Interviewer: The target is a transcriptional regulatory protein from Blautia: MIKKVLDGKFSSSISFWNENRIYKSGGGIHMKYVFPEYKENVVLGNGKLQLNPMSYQVIYEGKEIDLTPREFEVLYLLALKPNWVMPKTNIYHSVWGIHYHDNQIPYRTVEYVIWKIRKKMGYDIIETLVNVGYRLKKL

The starting nanobody is: QVQLVESGGGLVQPGGRLRLSCAASGFTFSSSIMQWYRQSPGTERELVAAIFSSRGFIDYGDSVKGRFTISRDNAKTTVYLEMNSLKPEDTATYYCSADYGSRQYWGRGTQVTVSS

The predicted pose of the binder on its target:
Amino acid sequence: MIKKVLDGKFSSSISFWNENRIYKSGGGIHMKYVFPEYKENVVLGNGKLQLNPMSYQVIYEGKEIDLTPREFEVLYLLALKPNWVMPKTNIYHSVWGIHYHDNQIPYRTVEYVIWKIRKKMGYDIIETLVNVGYRLKKL
Amino acid sequence: QVQLVESGGGLVQPGGRLRLSCAASGFTFSSSIMQWYRQSPGTERELVAAIFSSRGFIDYGDSVKGRFTISRDNAKTTVYLEMNSLKPEDTATYYCSADYGSRQYWGRGTQVTVSS
Repeated sequence: MIKKVLDGKFSSSISFWNENRIYKSGGGIHMKYVFPEYKENVVLGNGKLQLNPMSYQVIYEGKEIDLTPREFEVLYLLALKPNWVMPKTNIYHSVWGIHYHDNQIPYRTVEYVIWKIRKKMGYDIIETLVNVGYRLKKL
Repeated sequence: QVQLVESGGGLVQPGGRLRLSCAASGFTFSSSIMQWYRQSPGTERELVAAIFSSRGFIDYGDSVKGRFTISRDNAKTTVYLEMNSLKPEDTATYYCSADYGSRQYWGRGTQVTVSS
């Protein structure tokens, strides 16, 4: 039986992929496999940006862009709420799933991933609101 | 208006050292990612070093790691590149760059020539 995973969030937690498998172990004991929650494709700018969260595929300006999983997850998060400014803490928690005190949150991890996305996709994709956070630029 | 002005380039012998400086103005320097790039004729511009706004995060290109040191002085709004053990392969135009406010800004560059 396949369990629907519609309530899942992106998480950097250790168990995300481990929880998404179904297999048997031992004589009659079942490990419940939880498939990744089905997440919808995001298409913005009349097809200028296309994100497939099930395959981690990005098409931007007609070209497939090779993002790492963390780069994809950050971009997808911003693309889900294109009008919202996402603070670095919200991005970190949504993608990495690790909670720290505010002064221990590794903001440089988010800055680095945004910087890597911009190196691959250019500077027209993500807006920085200095000292606030990031937002997908209007496409 | 954003300005980035490099200085400290010149001609140096192999094994020598140089210190590049980049004076920045027109933006909140402490909130920027400061970078050095270089380009030789006929090649693509390559990252040499980046120093992030957060304390202590620094990234180096593989070919310069251990020889070059990037640093920043937020009070002077200046980024530095200490270049040691220079090789002829380090000959290039060196560019200061800043990531700030959703854009990447560039200086005019300074020439470094490593030759006997």

Designer: Every structure here is a computed model, and every binding outcome a prediction rather than a measurement.

Interviewer: Numbering each chain sequentially, what happens when the binder takes Gln35 to Phe and Ser53 to Arg?

Designer: It is a large predicted loss. Gln35 in CDR1 originally hydrogen-bonds to the target's Trp115, and Ser53 in CDR2 to its Glu111. Phe lacks Gln's polar group and Arg is far bulkier than Ser, but the candidate has no reliable placement, and either could be responsible.

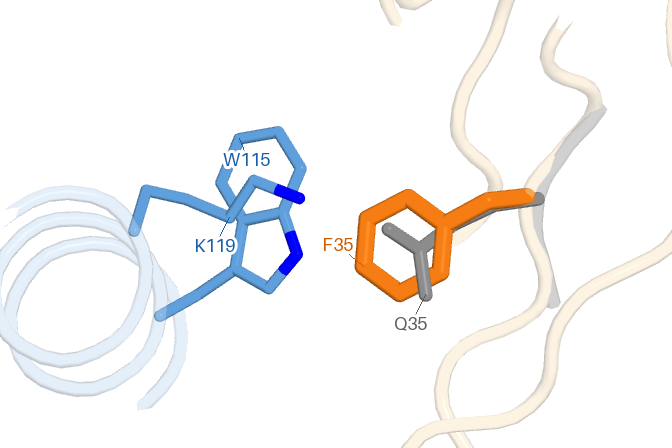
Gln35 to Phe, overlaid on the parent's pose, with the old side chain gray, the new one orange, and target Trp115 and Lys119 blue. Only one of the repeated predictions is pictured each time, with dashes for its possible hydrogen bonds; the description keeps to bonds found in a majority of the models.

Interviewer: What about Ser54 to Asp with Gln104 to Leu?

Designer: Predicted affinity is lower. Position 54 in CDR2 trades a hydrogen bond to target Glu111 for a salt bridge to target Arg108, while Leu104 in CDR3 rests against target Tyr123 as Gln does. These contacts don't explain the drop.

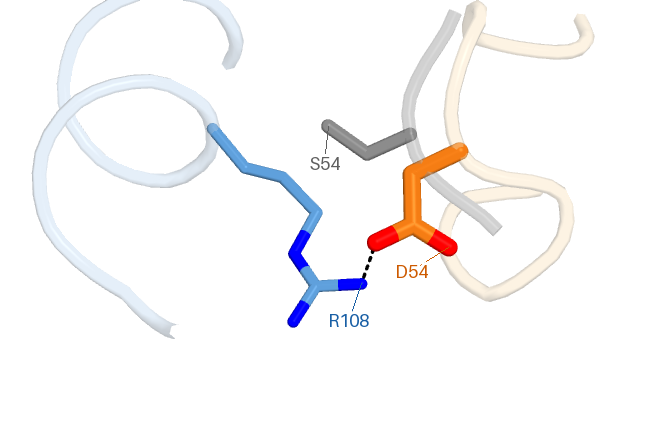
Ser54 to Asp beside target Arg108, with the old binder overlaid on the new pose.

Interviewer: And Ser54 to Trp, Asp59 to Tyr and Tyr100 to Ser?

Designer: That candidate is expected to be a much weaker binder, and its position is uncertain. It removes the serine that bonds to target Glu111 and the CDR3 ring that covers target Val130. It also enlarges Asp59 in CDR2, which only grazes target Tyr112 and Trp115.

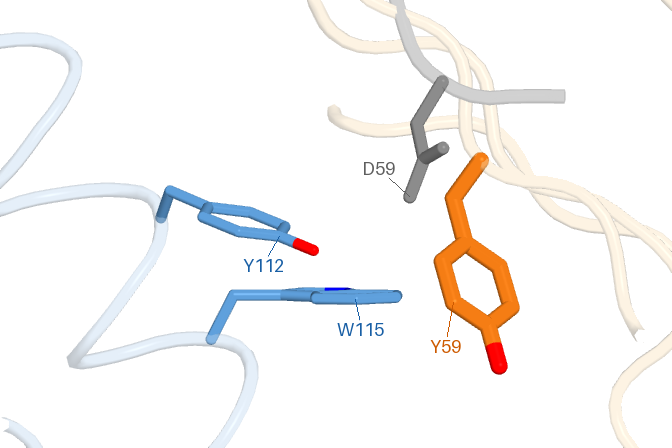
Asp59 to Tyr with target Tyr112 and Trp115.

Interviewer: How do Arg55 to Ile, Gly101 to Pro and Gln104 to Arg fare?

Designer: They are computed to be strongly unfavorable, leaving no dependable pose. In the parent sequence, Arg55 brushes target Arg108, Gly101 skims target Thr128 and Val130, and Gln104 leans on target Tyr123. Proline might distort the CDR3 backbone, though nothing isolates that swap.

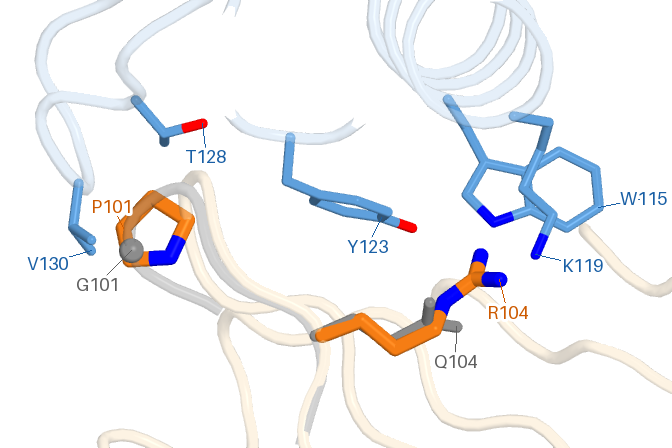
Gly101 to Pro and Gln104 to Arg, overlaid on the parent's pose, with target Tyr123, Thr128 and Val130.

Interviewer: What comes of Ser31 to Arg and Ser54 to Gly?

Designer: Predicted affinity is about unchanged, so the parent sequence stays. Arg31 in CDR1 gains a hydrogen bond to target Asn131 but approaches the target's similarly charged Lys88. Gly54 gives up the bond to target Glu111. These effects may cancel.

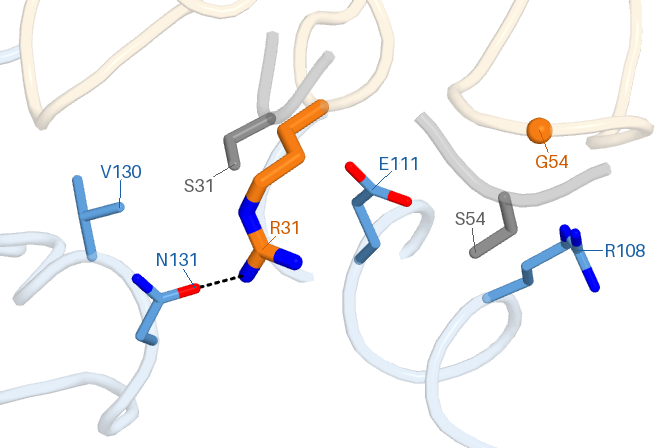
Ser31 to Arg and Ser54 to Gly with target Arg108, Glu111, Val130 and Asn131.

Interviewer: Take Phe52 to Trp, Phe57 to Ala and Tyr100 to Val.

Designer: These are predicted to be very harmful, with no trustworthy placement. In CDR2, Phe52 lies against target Glu111, Tyr112 and Trp115, and Phe57 against target Arg108 and Tyr112. Enlarging one ring while removing the other, along with the ring on target Val130, probably spoils the fit.

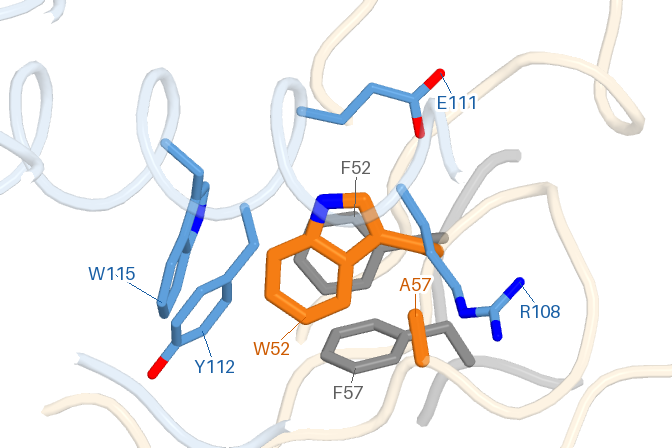
Phe52 to Trp and Phe57 to Ala with target Arg108, Glu111, Tyr112 and Trp115.

Interviewer: Suppose the swaps are Ser54 to Glu and Arg55 to Glu.

Designer: Predicted affinity is higher, and this becomes the parent sequence. Position 54 loses its bond to target Glu111, and neither new glutamate holds a lasting contact. Binder Asp59 gains a hydrogen bond to target Tyr112, while binder Tyr100 leaves target Val130. A more negative CDR2 may suit nearby target Arg108, but the earlier candidate with Asp54 fares worse, and the contacts give no clear explanation.

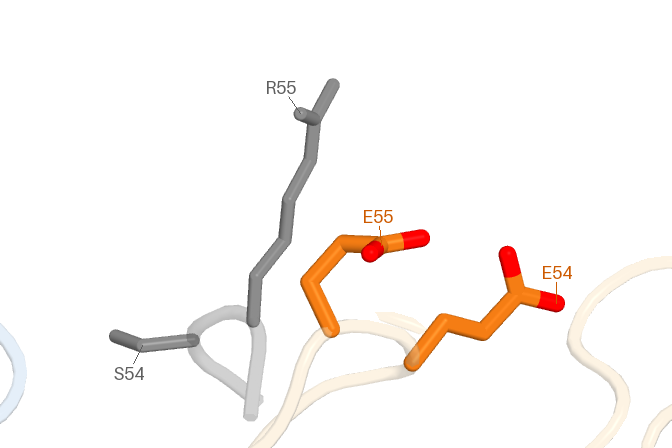
Ser54 to Glu and Arg55 to Glu, with the old binder overlaid on the new pose.

Interviewer: From there, what do Ser53 to Tyr and Phe57 to Leu do?

Designer: They bring a predicted loss. Tyr53 settles against target Arg108, but Leu57 keeps only Tyr112 of the target's Arg108, Thr109 and Tyr112 patch. Binder Phe52 also loses target Glu111. Leucine may cover this helix less well than a flat ring.

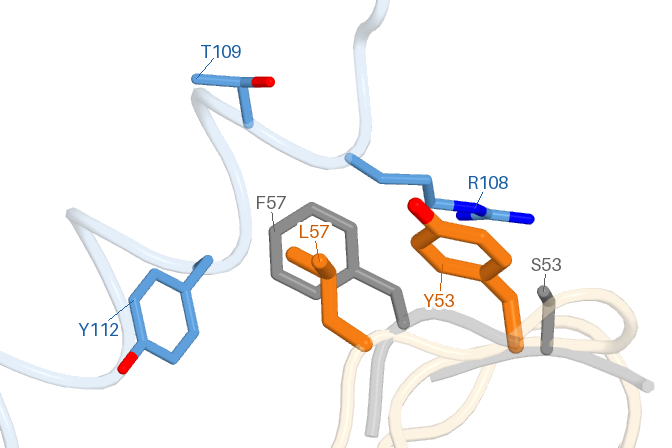
Phe57 to Leu and Ser53 to Tyr with target Arg108, Thr109 and Tyr112.

Interviewer: And Ile33 to Trp, Ala50 to Tyr and Asp99 to Lys?

Designer: Predicted affinity is far lower, and the pose is unresolved. Ile33 and Ala50 both touch target Trp115, where large rings probably lack room. Lys99 also reverses the charge of a CDR3 residue that hydrogen-bonds to target Tyr123.

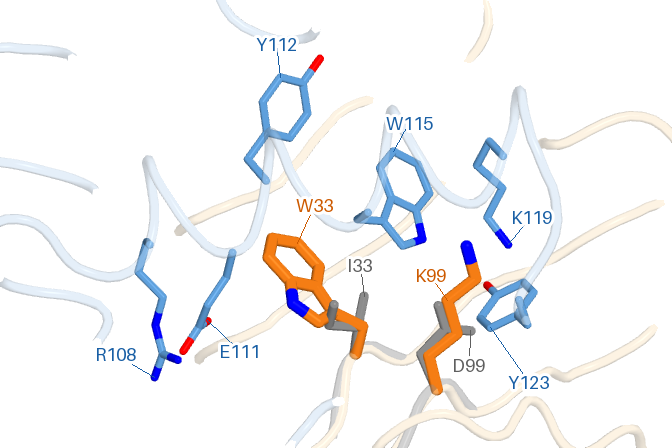
Ile33 to Trp and Asp99 to Lys, overlaid on the parent's pose, with target Trp115, Lys119 and Tyr123.

Interviewer: How about Asp59 to Tyr with Asp99 to Asn?

Designer: The pair is computed to be very unfavorable, with no convincing pose. The aspartates hydrogen-bond to target Tyr112 and Tyr123 respectively. Asn keeps the size but drops the charge, which may matter, although Tyr59 could equally be the cause.

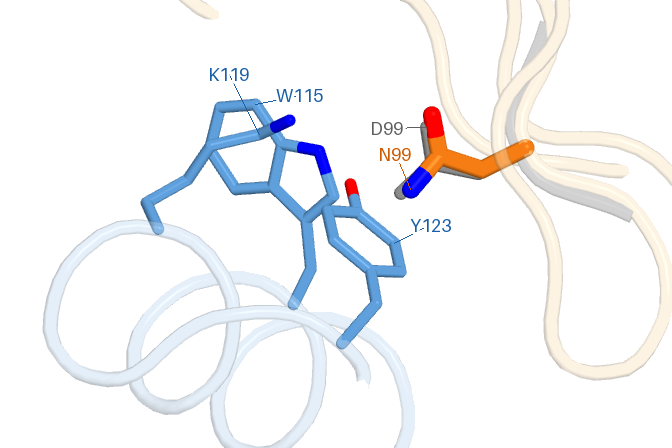
Asp99 to Asn, overlaid on the parent's pose, with target Trp115, Lys119 and Tyr123.

Interviewer: What about Ser31 to Leu, Ile58 to Thr and Tyr100 to Phe?

Designer: This candidate is expected to be a stronger binder and becomes the parent sequence. Phe100 regains the contact with target Val130, a nonpolar partner that may suit a ring without a hydroxyl. Leu31 only grazes the target, and Thr58 makes no persistent contact. Binder Ile33 and Ser53 now engage target Glu111, while binder Asp59 releases target Tyr112. No single swap can take the credit.

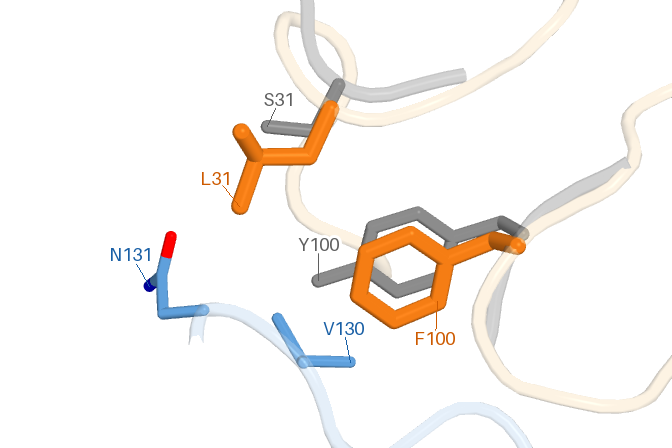
Ser31 to Leu and Tyr100 to Phe with target Val130 and Asn131.

Interviewer: On that parent, consider Asp59 to Tyr and Asp99 to Leu.

Designer: A large predicted loss follows, without a reliable placement. Leu cannot reproduce Asp99's hydrogen bond to target Tyr123. Asp59 has little contact to lose here, but tyrosine's bulk remains a possible cause.

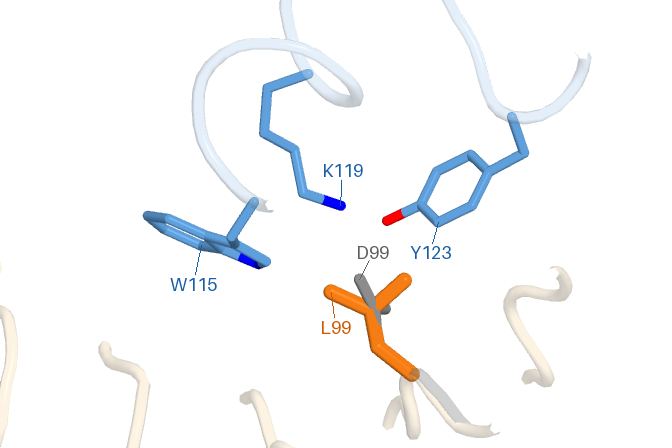
Asp99 to Leu, overlaid on the parent's pose, with target Trp115, Lys119 and Tyr123.

Interviewer: And Phe100 to Val with Gln104 to Leu?

Designer: Predicted affinity is much lower. Leu104 still meets target Tyr123, but Val100 seems too short to hold target Val130. Hydrogen bonds to target Lys119 and the backbones of target Arg108 and Thr128 also disappear, suggesting a wider shift.

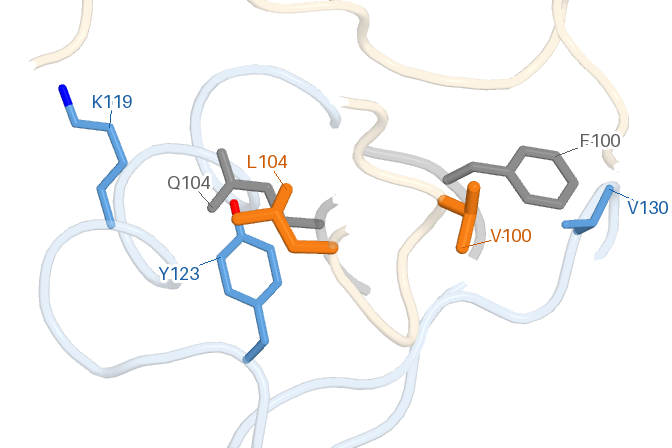
Gln104 to Leu and Phe100 to Val with target Lys119, Tyr123 and Val130.

Interviewer: How do Leu31 to Ile, Phe57 to Tyr and Arg103 to Lys compare?

Designer: They are predicted to be harmful, though their own contacts don't show why. Ile31 rests on target Val130, Tyr57 retains Phe's partners, and position 103 still skims target Tyr123. One possible cost is that binder Glu54 loses its bond to target Arg108's backbone and nears the negative target Glu111.

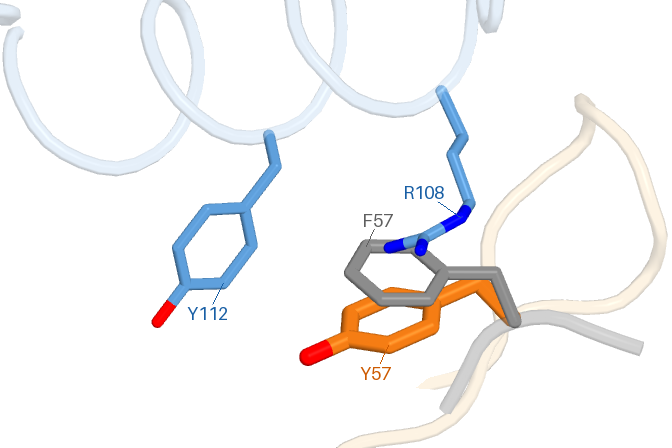
Phe57 to Tyr with target Arg108 and Tyr112.

Interviewer: What of Phe57 to Trp and Asp99 to Val?

Designer: That is expected to be a far weaker binder. Trp57 keeps target Arg108 and Tyr112, while Val99 touches target Tyr123 without the hydrogen bond. Binder Gln35 also loses contacts with target Trp115 and Lys119, so a disrupted polar network may contribute.

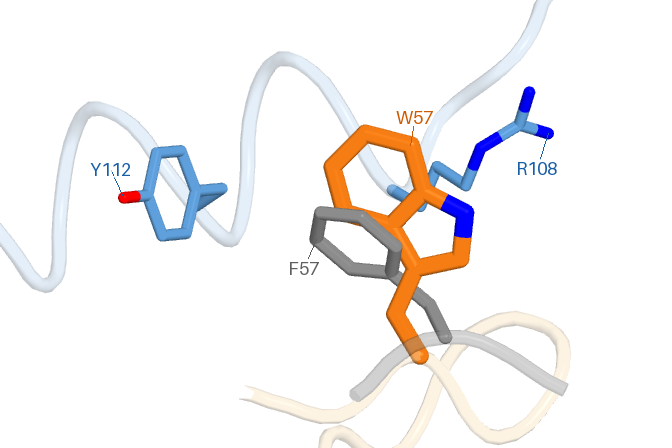
Phe57 to Trp with target Arg108 and Tyr112.

Interviewer: Take Glu54 to Lys, Asp59 to Arg and Gln104 to Thr.

Designer: The set is computed to be strongly unfavorable, with an uncertain pose. Glu54 lies against target Arg108 and bonds to its backbone, so two new positive charges in CDR2 may be repelled. Thr104 also shortens a side chain touching target Tyr123.

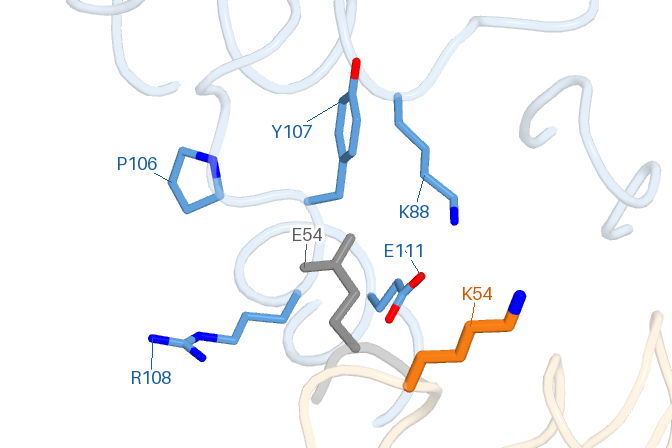
Glu54 to Lys with target Lys88, Arg108 and Glu111.

Interviewer: What happens with Ile33 to Val and Ser53 to Asn?

Designer: The predicted loss is large. Val33 only grazes target Trp115, whereas Ile presses against both it and target Glu111. Asn53 loses serine's side-chain and backbone hydrogen bonds to that glutamate. This spot appears sensitive to small changes in shape.

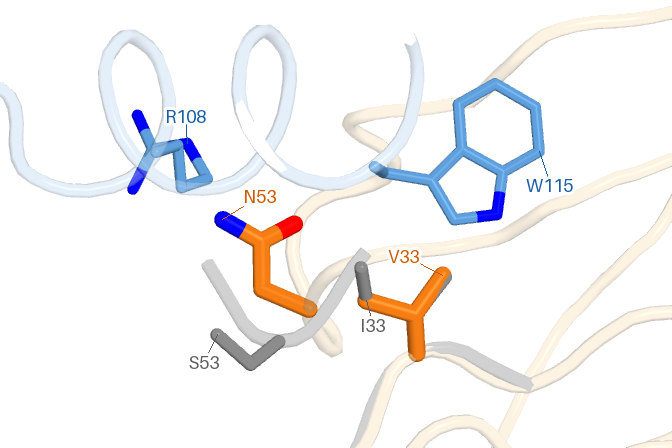
Ile33 to Val and Ser53 to Asn near target Arg108 and Trp115, with the old binder overlaid on the new pose.

Interviewer: And Ser53 to Arg with Phe100 to Leu?

Designer: They are predicted to be very harmful. Arg53 replaces serine's hydrogen bonds to target Glu111 with a salt bridge, but approaches the positive target Lys88. Leu100 loses target Val130, and binder Ile33 and Phe52 lose target Glu111. The salt bridge apparently cannot compensate.

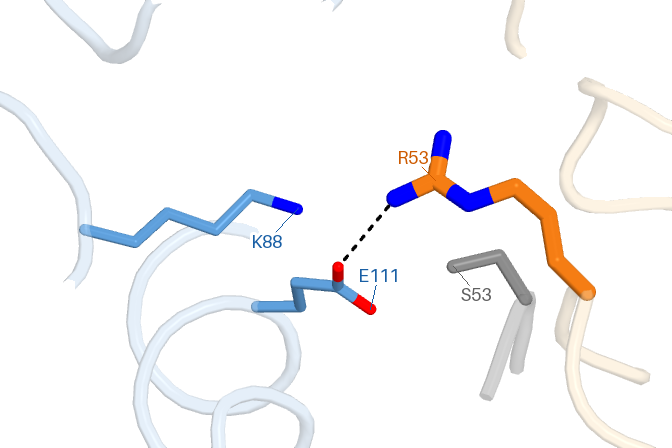
Ser53 to Arg with target Lys88 and Glu111.

Interviewer: Which candidate is best overall?

Designer: The one carrying Ser31 to Leu, Ser54 to Glu, Arg55 to Glu, Ile58 to Thr and Tyr100 to Phe. Its predicted affinity is far higher than the starting nanobody's, with moderate confidence in the modeled interface. Its sequence is: QVQLVESGGGLVQPGGRLRLSCAASGFTFSLSIMQWYRQSPGTERELVAAIFSEEGFTDYGDSVKGRFTISRDNAKTTVYLEMNSLKPEDTATYYCSADFGSRQYWGRGTQVTVSS

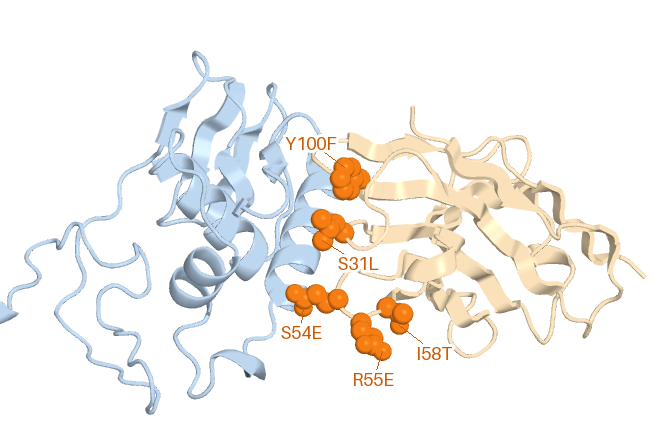
The final complex, target pale blue and binder pale orange, with side chains that differ from the start as orange spheres.

Interviewer: So what does this target want from a binder?

Designer: The predictions favor a close fit around target Trp115, supplied by binder Ile33, Gln35, Leu47, Ala50 and Phe52, with binder Gln35 and Tyr37 hydrogen-bonding to target Lys119. In CDR2, they favor a small Ser53 bonded to target Glu111, glutamates at 54 and 55, and Phe57 across target Arg108 and Tyr112. In CDR3, they favor Asp99 and Gln104 at target Tyr123 and Phe100 on target Val130, with binder Gly101 and Ser102 bonding to target Thr128.

They disfavor crowding target Trp115, enlarging binder Ser53, adding positive charge to CDR2, replacing binder Asp99, and removing the rings at binder positions 57 and 100. Because the swaps all come in groups, each single-position preference remains an inference.